The starting design was a 120-residue nanobody that had no reliably predicted position on its target, a bacterial CRISPR-associated protein. Every effect described here rests on a computed assessment of a predicted interface, so neither structures nor outcomes were measured.

Target sequence: MPAPRLFLLFSHALTGEQERDARTSLGVEEILALPENLQQRWSNVPPNLATLDEHLQPVLDWLGDQARPGDYVLIQGDFGAVYRAVRFALEHGLTPLYATTARRVKETRLPDGRVESNRVFQHVRYRRYE

Starting design: QVQLVESGGALVQPGGSLRLSCAASGRTGSITDMRWYRQAPGKEREWVAYIYLSDGEKLYEDSVKGRFTISRDDARNTVYLQMNSLKPEDTAVYYCAAWVKTENRYKLYWGQGTQVTVSS

The two are predicted to dock like this:
């Protein structure tokens, strides 16, 4: 059985923690982001559109052409785009996911010896859309 | 493209030591971490050790902690697995793997494997 792949419908690069978690928790051996032109469509949903089907179709076509049943897809972005993409994924036997984070305090030692406390959001896990 | 070649597999007695090597060639600048896996007869391939090339962080599977050490030689694009206190259950084909990150694809590449046999 080939290892599942992780497709990204996502507006950011994965953090190192997100990348590592995909490999360990999901068992993926390949992660694929959108081609540049489709990434622009996903990341820049025009606010004046009444519906998204036409705008999103090239993204969903790409996903349908590339993915196989059992593959994962990370879906985060515009609320309407997410809803449509999650429905598409479920209809096509893909597992739609989102990444969860938790707030943590990170201490950093500065060159002068002082310790600075910063609020950071740390990756926790991939959670399935239901 | 990345090519990985393992070497150093051998027959060794229990309690012995062995050092495996994995030489990477091709477009090695995109490698972000390198790994060792093993597959014993009749078992699934399992993770053994990781090394992240950015900061040198090392991770080990529990059954090998304290006995195996992963290391690298940046000048030669080579990763090593030092295996000490070998046990018969360490008998397996050992595979090197590299995680390669390009613009819109992350992929794990595999070597051909090298046989390690621990037998009295």
């Amino acid at each position: 059985m080939p290892a599942p792949r992780l497709f990204l419908l996502f507006s950011h690069a994965l953090t190192g923690e997100q990348e590592r978690d995909a490999r360990t928790s999901l068992g993926v051996e390949e992660i694929l982001a959108l081609p540049e032109n489709l990434q622009q469509r996903w990341s820049n949903v025009p606010p004046n559109l009444a519906t998204l089907d036409e705008h999103l179709q090239p993204v969903l076509d790409w996903l349908g052409d590339q993915a196989r049943p059992g593959d994962y897809v990370l879906i985060q972005g515009d609320f309407g785009a997410v809803y449509r993409a999650v429905r598409f994924a479920l209809e096509h036997g893909l597992t739609p996911l989102y990444a969860t984070t938790a707030r943590r305090v990170k201490e950093t030692r500065l060159p002068d010896g002082r310790v600075e406390s910063n609020r950071v959001f740390q990756h926790v896990r991939y959670r399935r859309y239901e | 493209q990345v090519q990985l070649v393992e070497s150093g597999g051998a027959l060794v007695q229990p309690g012995g030591s062995l050092r495996l090597s994995c030489a990477a060639s091709g477009r090695t600048g995109s490698i972000t971490d390198m790994r060792w896996y093993r597959q014993a007869p009749g078992k699934e391939r399992e993770w053994v050790a990781y090394i992240y090339l950015s900061d040198g962080e090392k991770l080990y599977e529990d059954s090998v902690k304290g006995r195996f050490t992963i290391s690298r030689d940046d000048a030669r694009n080579t990763v090593y697995l030092q295996m000490n206190s070998l046990k018969p259950e360490d008998t397996a084909v050992y595979y090197c793997a590299a995680w390669v990150k390009t613009e819109n694809r992350y992929k794990l590449y595999w070597g051909q494997g090298t046989q390690v046999t621990v037998s009295s």

Residues are numbered sequentially along each chain, not by an antibody scheme. All changes were made in the binder, and target residues are identified as such. Each mutant was built on, and compared with, the best design so far, called the working design.

## Mutant 1

Thr32 to Ile and Asp33 to Glu altered two CDR1 residues that had no defined contacts. In terms of predicted binding, the mutant was essentially unchanged, and the starting design was kept. Glu33 formed a salt bridge with target Arg23, and Ile32 grazed target Glu19, but these contacts brought no clear advantage.

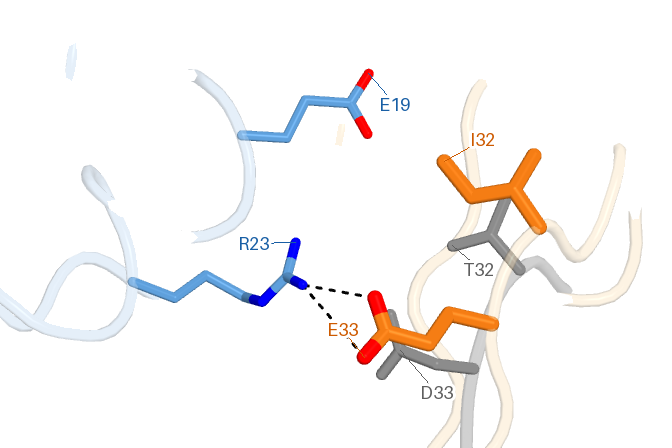
Asp33 to Glu and Thr32 to Ile, with old side chains in gray, new ones in orange and target Glu19 and Arg23 in blue. The close-ups each come from a single predicted structure, whose polar contacts are dashed; a bond that most other predictions lack is treated as absent in the text.

## Mutant 2

Lys101 to Arg and Arg105 to Ile changed CDR3, where neither residue had an assignable partner. Assessed against the target, the mutant showed a loss in predicted affinity. It found no settled position either, so contacts could not explain the result.

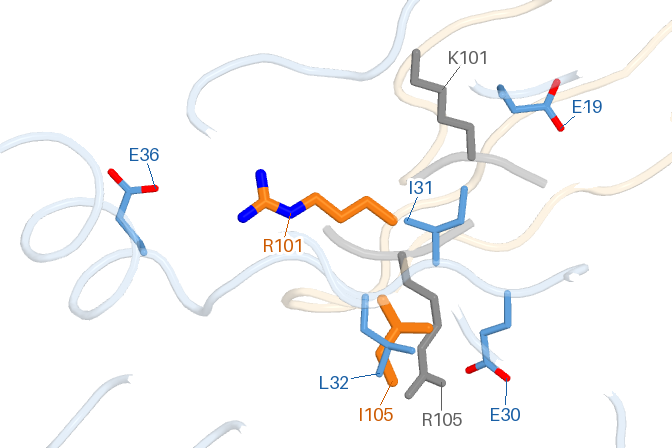
Arg105 to Ile and Lys101 to Arg, with target Glu19, Glu30, Ile31 and Leu32.

## Mutant 3

Asp33 to Glu in CDR1 was paired with Asn104 to Thr in CDR3, again replacing residues without defined contacts. As far as modelled binding went, the pair was beneficial, and this mutant became the working design.

Glu33 formed a salt bridge with Arg23 on a target helix, although it also lay near the like charge of target Glu19. Thr104 made a backbone-to-backbone hydrogen bond with target Ala33. The longer acid may have reached the arginine more easily, and β-branched threonine may have favored an extended CDR3 alongside the target strand, but neither change was tested alone.

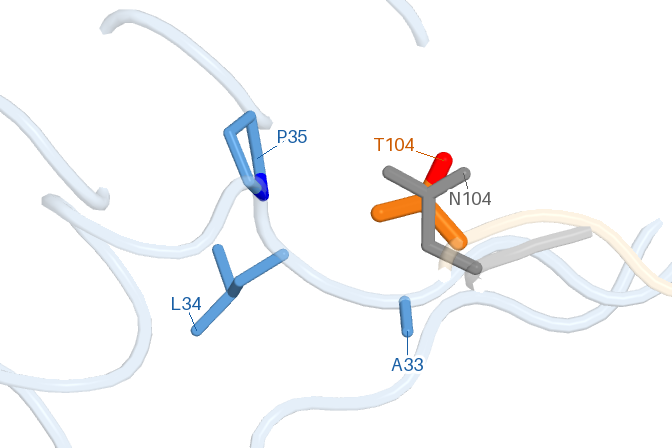
Asn104 to Thr, with target Ala33, Leu34 and Pro35.

## Mutant 4

The changes were Glu33 to Ser, Tyr50 to Asn and Arg105 to Leu. Glu33 had paired with target Arg23 and Arg105 with target Glu30, while Tyr50 in CDR2 had no consistent partner. In the modelled complex, the mutant bound far less favorably than the working design. No dependable placement remained, plausibly because both ion pairs were removed.

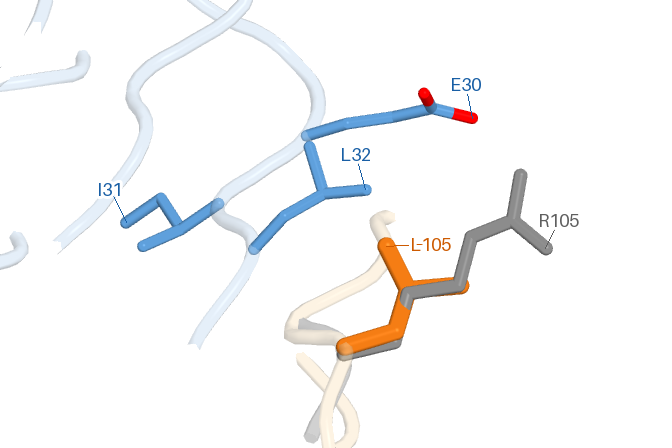
Arg105 to Leu, with target Glu30, Ile31 and Leu32.

## Mutant 5

This mutant combined Arg35 to Tyr in CDR1 with Trp99 to Asp and Tyr106 to Phe in CDR3. Arg35 had rested against target Arg23 despite their like charges. Trp99 had hydrogen-bonded to target Glu19 and touched target Arg23, Glu29 and Ile31, while Tyr106 lay against target Glu19 and Ile31.

With these changes, the predicted hold on the target loosened, and the binder's position became uncertain. Replacing a broad indole with a small acid near target glutamates may have contributed.

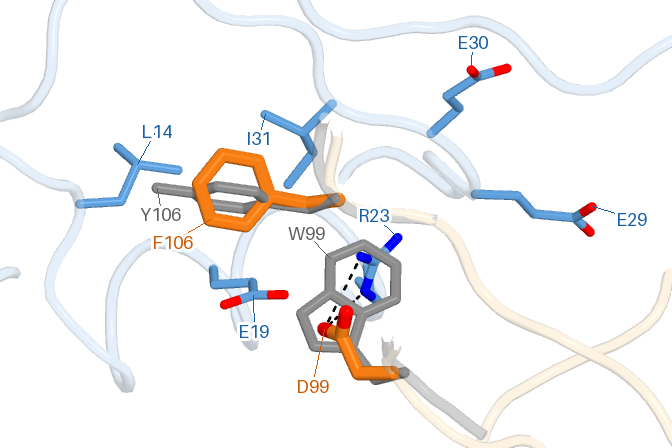
Tyr106 to Phe and Trp99 to Asp, with target Glu19, Arg23, Glu29 and Ile31.

## Mutant 6

Tyr50 to Leu, Trp99 to Glu and Thr104 to Ala replaced, respectively, a residue without lasting contacts, the ring lying between the target's helix and strand, and the backbone partner of target Ala33. Their effect on computed binding was strongly detrimental. No clear complex emerged. An acid at position 99 was again a possible cause, though alanine might also have weakened the extended conformation of CDR3.

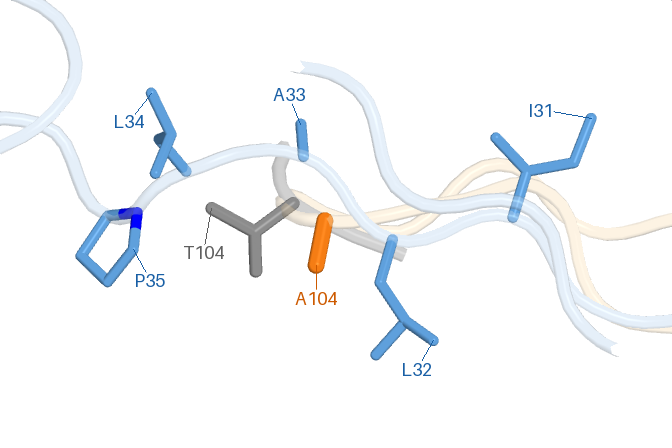
Thr104 to Ala, with the mutant overlaid on the working design's pose beside target Leu32, Ala33 and Leu34.

## Mutant 7

Tyr52 to Phe accompanied Tyr106 to Ile. Tyr52 in CDR2 had leaned on target Arg20, and Tyr106 had touched target Glu19 and Ile31, sharing a backbone hydrogen bond with the latter. In terms of predicted binding, the mutant was severely impaired. It could not be placed reliably, which left the loss of a hydroxyl at 52 and of a ring at 106 impossible to weigh separately.

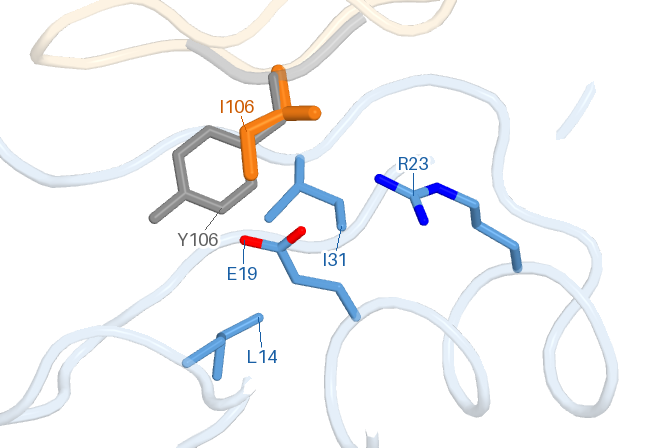
Tyr106 to Ile, with target Leu14, Glu19, Arg23 and Ile31.

## Mutant 8

Glu103 to Trp, Tyr106 to Asp and Lys107 to Asn all fell in CDR3. Glu103 had only brushed target Ala33, Tyr106 had covered target Glu19 and Ile31, and Lys107 had formed a salt bridge with target Glu30. Assessed against the target, the mutant showed a large loss in predicted affinity. Its orientation was unresolved, perhaps because it put an acid near target Glu19 while withdrawing a positive partner from target Glu30.

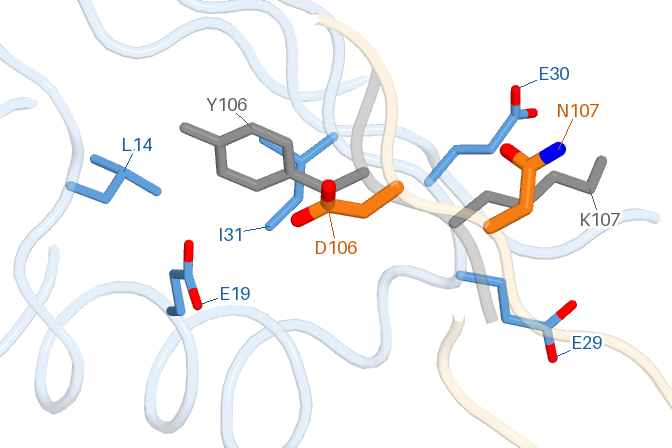
Tyr106 to Asp and Lys107 to Asn, with target Glu19, Glu29, Glu30 and Ile31.

## Mutant 9

Tyr52 to Asp, Arg105 to Phe and Tyr106 to Phe altered the residues facing target Arg20, Glu30 and Ile31, respectively. As far as modelled binding went, the combination was highly detrimental. No binding geometry stood out. Phenylalanine could not replace the salt bridge of Arg105, and aspartate offered target Arg20 less packing surface than a ring, so either change may have mattered.

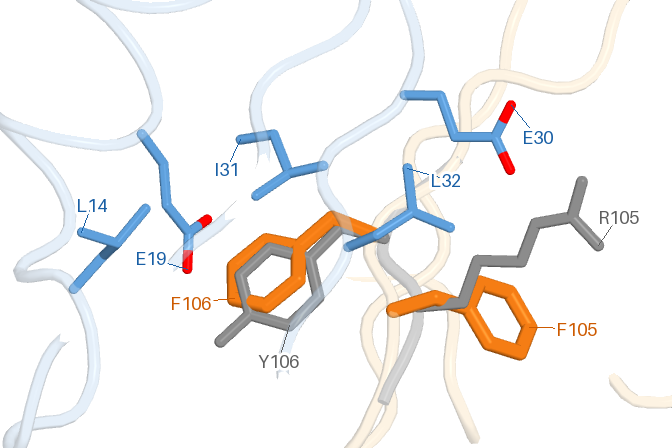
Tyr106 to Phe and Arg105 to Phe, with target Glu19, Glu30, Ile31 and Leu32.

## Mutant 10

Arg35 to Gln was made with Leu108 to Lys. Arg35 had sat against target Arg23, and Leu108 in CDR3 had met target Glu29 through packing and a backbone hydrogen bond. In the modelled complex, the mutant bound much less favorably than the working design and lacked a settled position. Charge alone would have favored both changes, which suggested that the shape or packing of the old side chains mattered more.

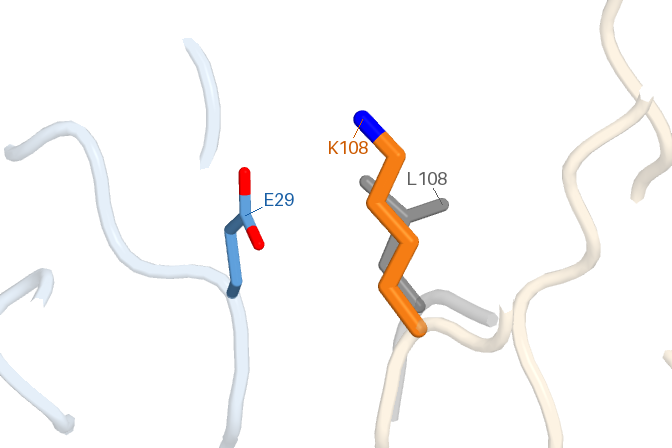
Leu108 to Lys, with target Glu29.

## Mutant 11

The changes were Gly29 to Ser, Tyr52 to Phe and Arg105 to Tyr. Gly29 in CDR1 had no regular contact, Tyr52 had rested on target Arg20, and Arg105 had paired with target Glu30. With these changes, the predicted hold on the target loosened sharply, leaving no interpretable interface. Loss of the ion pair was one plausible reason, and loss of the Tyr52 hydroxyl another.

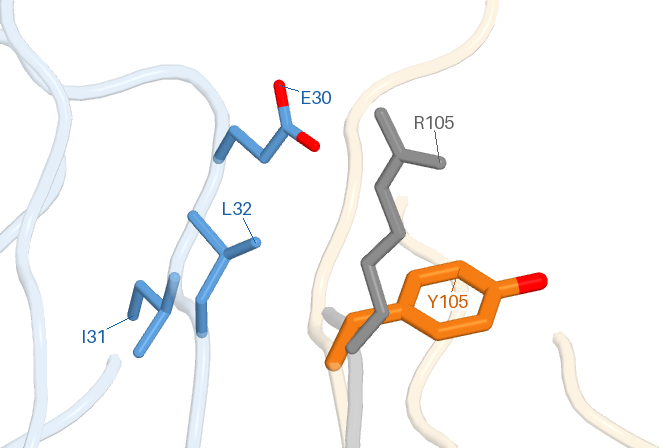
Arg105 to Tyr, with target Glu30, Ile31 and Leu32.

## Mutant 12

Ser30 to Gly joined Tyr106 to Ile. Ser30 in CDR1 had no persistent partner, whereas Tyr106 had lain against target Glu19 and Ile31. The effect on computed binding was strongly unfavorable, and no contacts could be assigned. Glycine may have made CDR1 more flexible, or isoleucine may have fitted poorly in this background.

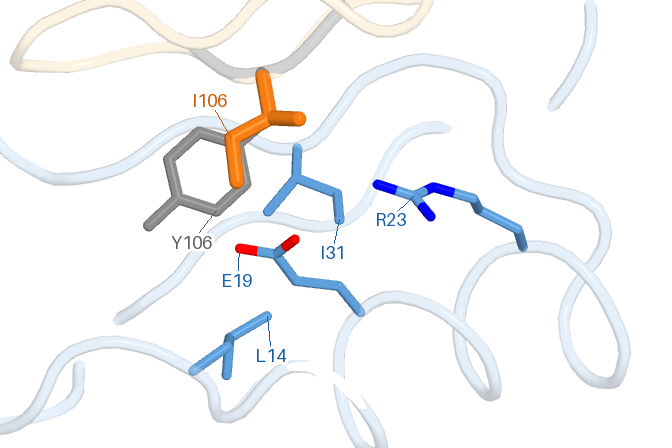
Tyr106 to Ile, shown with target Leu14, Glu19, Arg23 and Ile31.

## Mutant 13

Tyr52 to Phe and Ser54 to Asp both lay in CDR2, where Tyr52 had contacted target Arg20 and Ser54 had no steady partner. In terms of predicted binding, the mutant was greatly impaired, and its placement was uncertain. Every mutant carrying Phe52 had fared badly, hinting that the tyrosine hydroxyl mattered, although that change was never isolated.

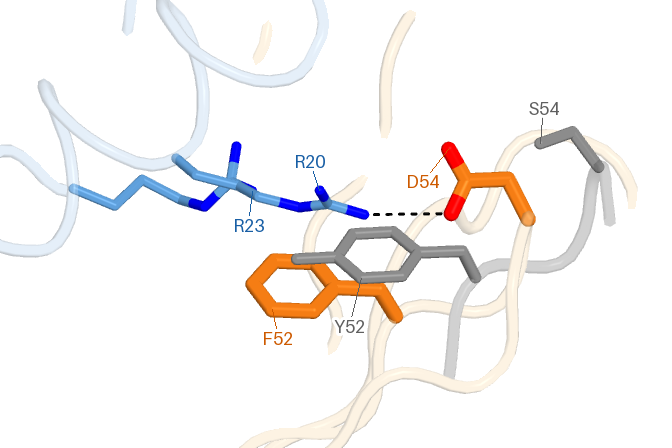
Tyr52 to Phe and Ser54 to Asp, with target Arg20 and Arg23.

## Mutant 14

This mutant carried Trp99 to Lys, Glu103 to Lys and Leu108 to Gly. Trp99 had touched target Glu19, Arg23, Glu29 and Ile31, Glu103 had skimmed target Ala33, and Leu108 had adjoined target Glu29. Assessed against the target, the mutant showed a large loss in predicted affinity. No defined complex remained. Added positive charge apparently could not compensate for removing two bulky nonpolar side chains, even beside an acidic surface.

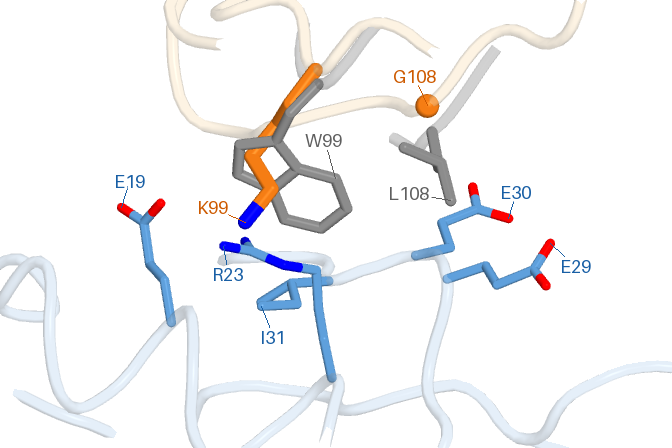
Trp99 to Lys and Leu108 to Gly, with the mutant overlaid on the working design's pose beside target Glu19, Arg23, Glu29 and Ile31.

## Mutant 15

Thr32 to Ile, Ser54 to Asp and Tyr106 to Ile altered each CDR. Thr32 and Ser54 had no lasting contacts, while Tyr106 had touched target Glu19 and Ile31. As far as modelled binding went, the combination was highly beneficial, and it became the working design.

Ile32 packed against target Arg23, whose backbone gained a hydrogen bond from binder Arg35. Asp54 formed a salt bridge with target Arg20, as now did the binder's unchanged Asp55 and Glu57. Ile106 kept the tyrosine's packing partners and its backbone bond to target Ile31. Binder Trp99 lost its hydrogen bond to target Glu19 and its contact with target Ile31.

The gain probably came from a fuller grip on the helix arginines. Each change had appeared earlier in a neutral or poorer mutant, so their value seemed to depend on the surrounding sequence, and none could be credited alone.

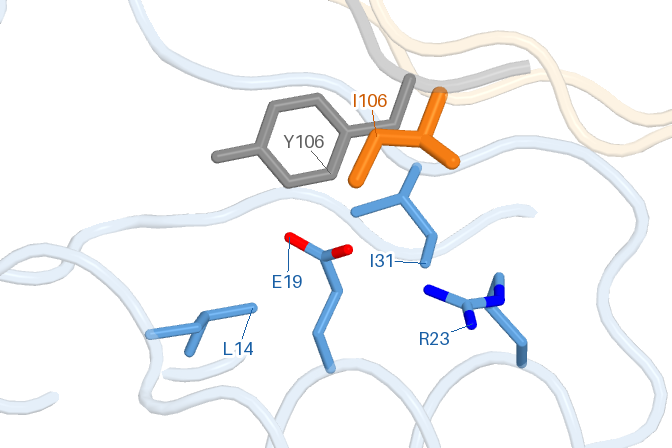
Tyr106 to Ile, alongside target Leu14, Glu19, Arg23 and Ile31.

## Mutant 16

Glu33 to Asp and Ile106 to Tyr restored two starting residues. Glu33 had paired with target Arg23, and Ile106 had contacted target Glu19 and Ile31. In the modelled complex, the mutant bound far less favorably than the working design and lost its defined position. The shorter acid may have reached the arginine poorly, or tyrosine, though accommodated earlier, may not have suited the adjusted interface.

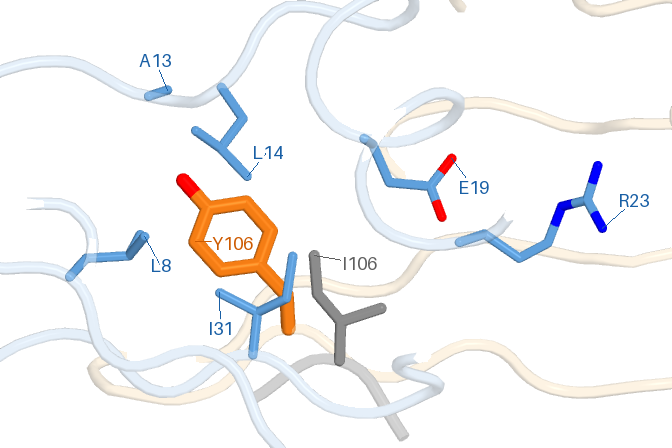
Ile106 to Tyr, with target Leu14, Glu19, Arg23 and Ile31.

## Mutant 17

Tyr52 to Asp, Thr104 to Trp and Leu108 to Asn changed the residues meeting target Arg20, Ala33 and Glu29, respectively. With these changes, the predicted hold on the target loosened greatly.

Trp104 and Asn108 kept the backbone hydrogen bonds and packed against their partners, and binder Trp99 regained contact with target Ile31. However, Asp52 scarcely reached target Arg20, which lost its salt bridge to binder Asp54. Target Arg23 lost its contact with binder Ile32, and binder Arg35 now rested against it without the hydrogen bond. The Tyr52 ring may therefore have helped to seat the helix in a way that another acid could not.

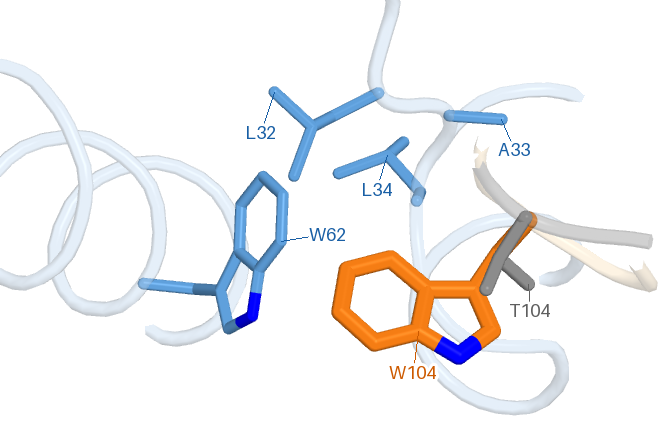
Thr104 to Trp, with target Leu32, Ala33, Leu34 and Trp62.

## Mutant 18

The changes were Tyr52 to Asn, Thr104 to Val and Lys107 to Leu. Tyr52 had leaned on target Arg20, Thr104 had bonded to the backbone of target Ala33, and Lys107 had lain against target Glu30. The effect on computed binding was strongly detrimental, and no reliable arrangement was found. Since valine preserved threonine's branched shape, losing the ring or the positive charge seemed the likelier cause.

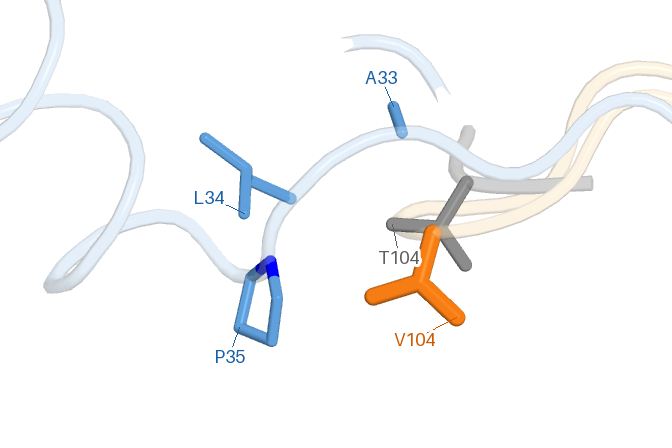
Thr104 to Val, with target Ala33, Leu34 and Pro35.

## The resulting design

Mutant 15 was the best overall, with a confidently modelled interface and far better predicted binding than the start. It carried Thr32 to Ile, Asp33 to Glu, Ser54 to Asp, Asn104 to Thr and Tyr106 to Ile.

Final design: QVQLVESGGALVQPGGSLRLSCAASGRTGSIIEMRWYRQAPGKEREWVAYIYLDDGEKLYEDSVKGRFTISRDDARNTVYLQMNSLKPEDTAVYYCAAWVKTETRIKLYWGQGTQVTVSS

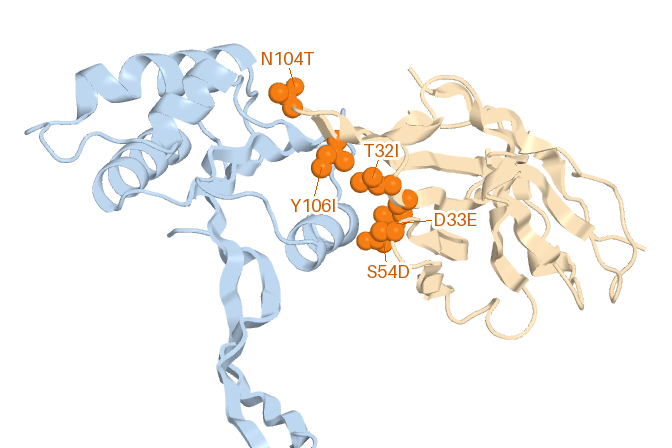
The whole final complex, with the target in pale blue, the binder in pale orange and side chains that differ from the start as orange spheres.

The predictions favored a binder that engaged both the target's helix and its neighboring strand. On the helix, the arginines were best met by acids combined with packing surfaces. Target Arg20 took tyrosine at binder position 52 and acids at 54, 55 and 57. Target Arg23 took glutamate at 33, isoleucine at 32 and tryptophan at 99, with binder Arg35 bonding to its backbone.

Along the strand and its flanks, the models favored backbone pairing of binder positions 104, 106 and 108 with target Ala33, Ile31 and Glu29. Threonine, isoleucine and leucine filled those positions, although isoleucine was favored only together with Ile32 and Asp54. Basic side chains suited the target's acids, with binder Lys101 at target Glu19 and binder Arg105 and Lys107 at target Glu30. Framework Trp110 added packing and a hydrogen bond at target Glu29.

Because changes always came in groups, the cautions for single positions remain inferences. The predictions argued against shortening binder Glu33, removing the positive charge at 35, 105 or 107, or replacing Tyr52, even with phenylalanine. They also disfavored trading the packing of Tyr52, Trp99 or Leu108 for a charge that merely looked complementary.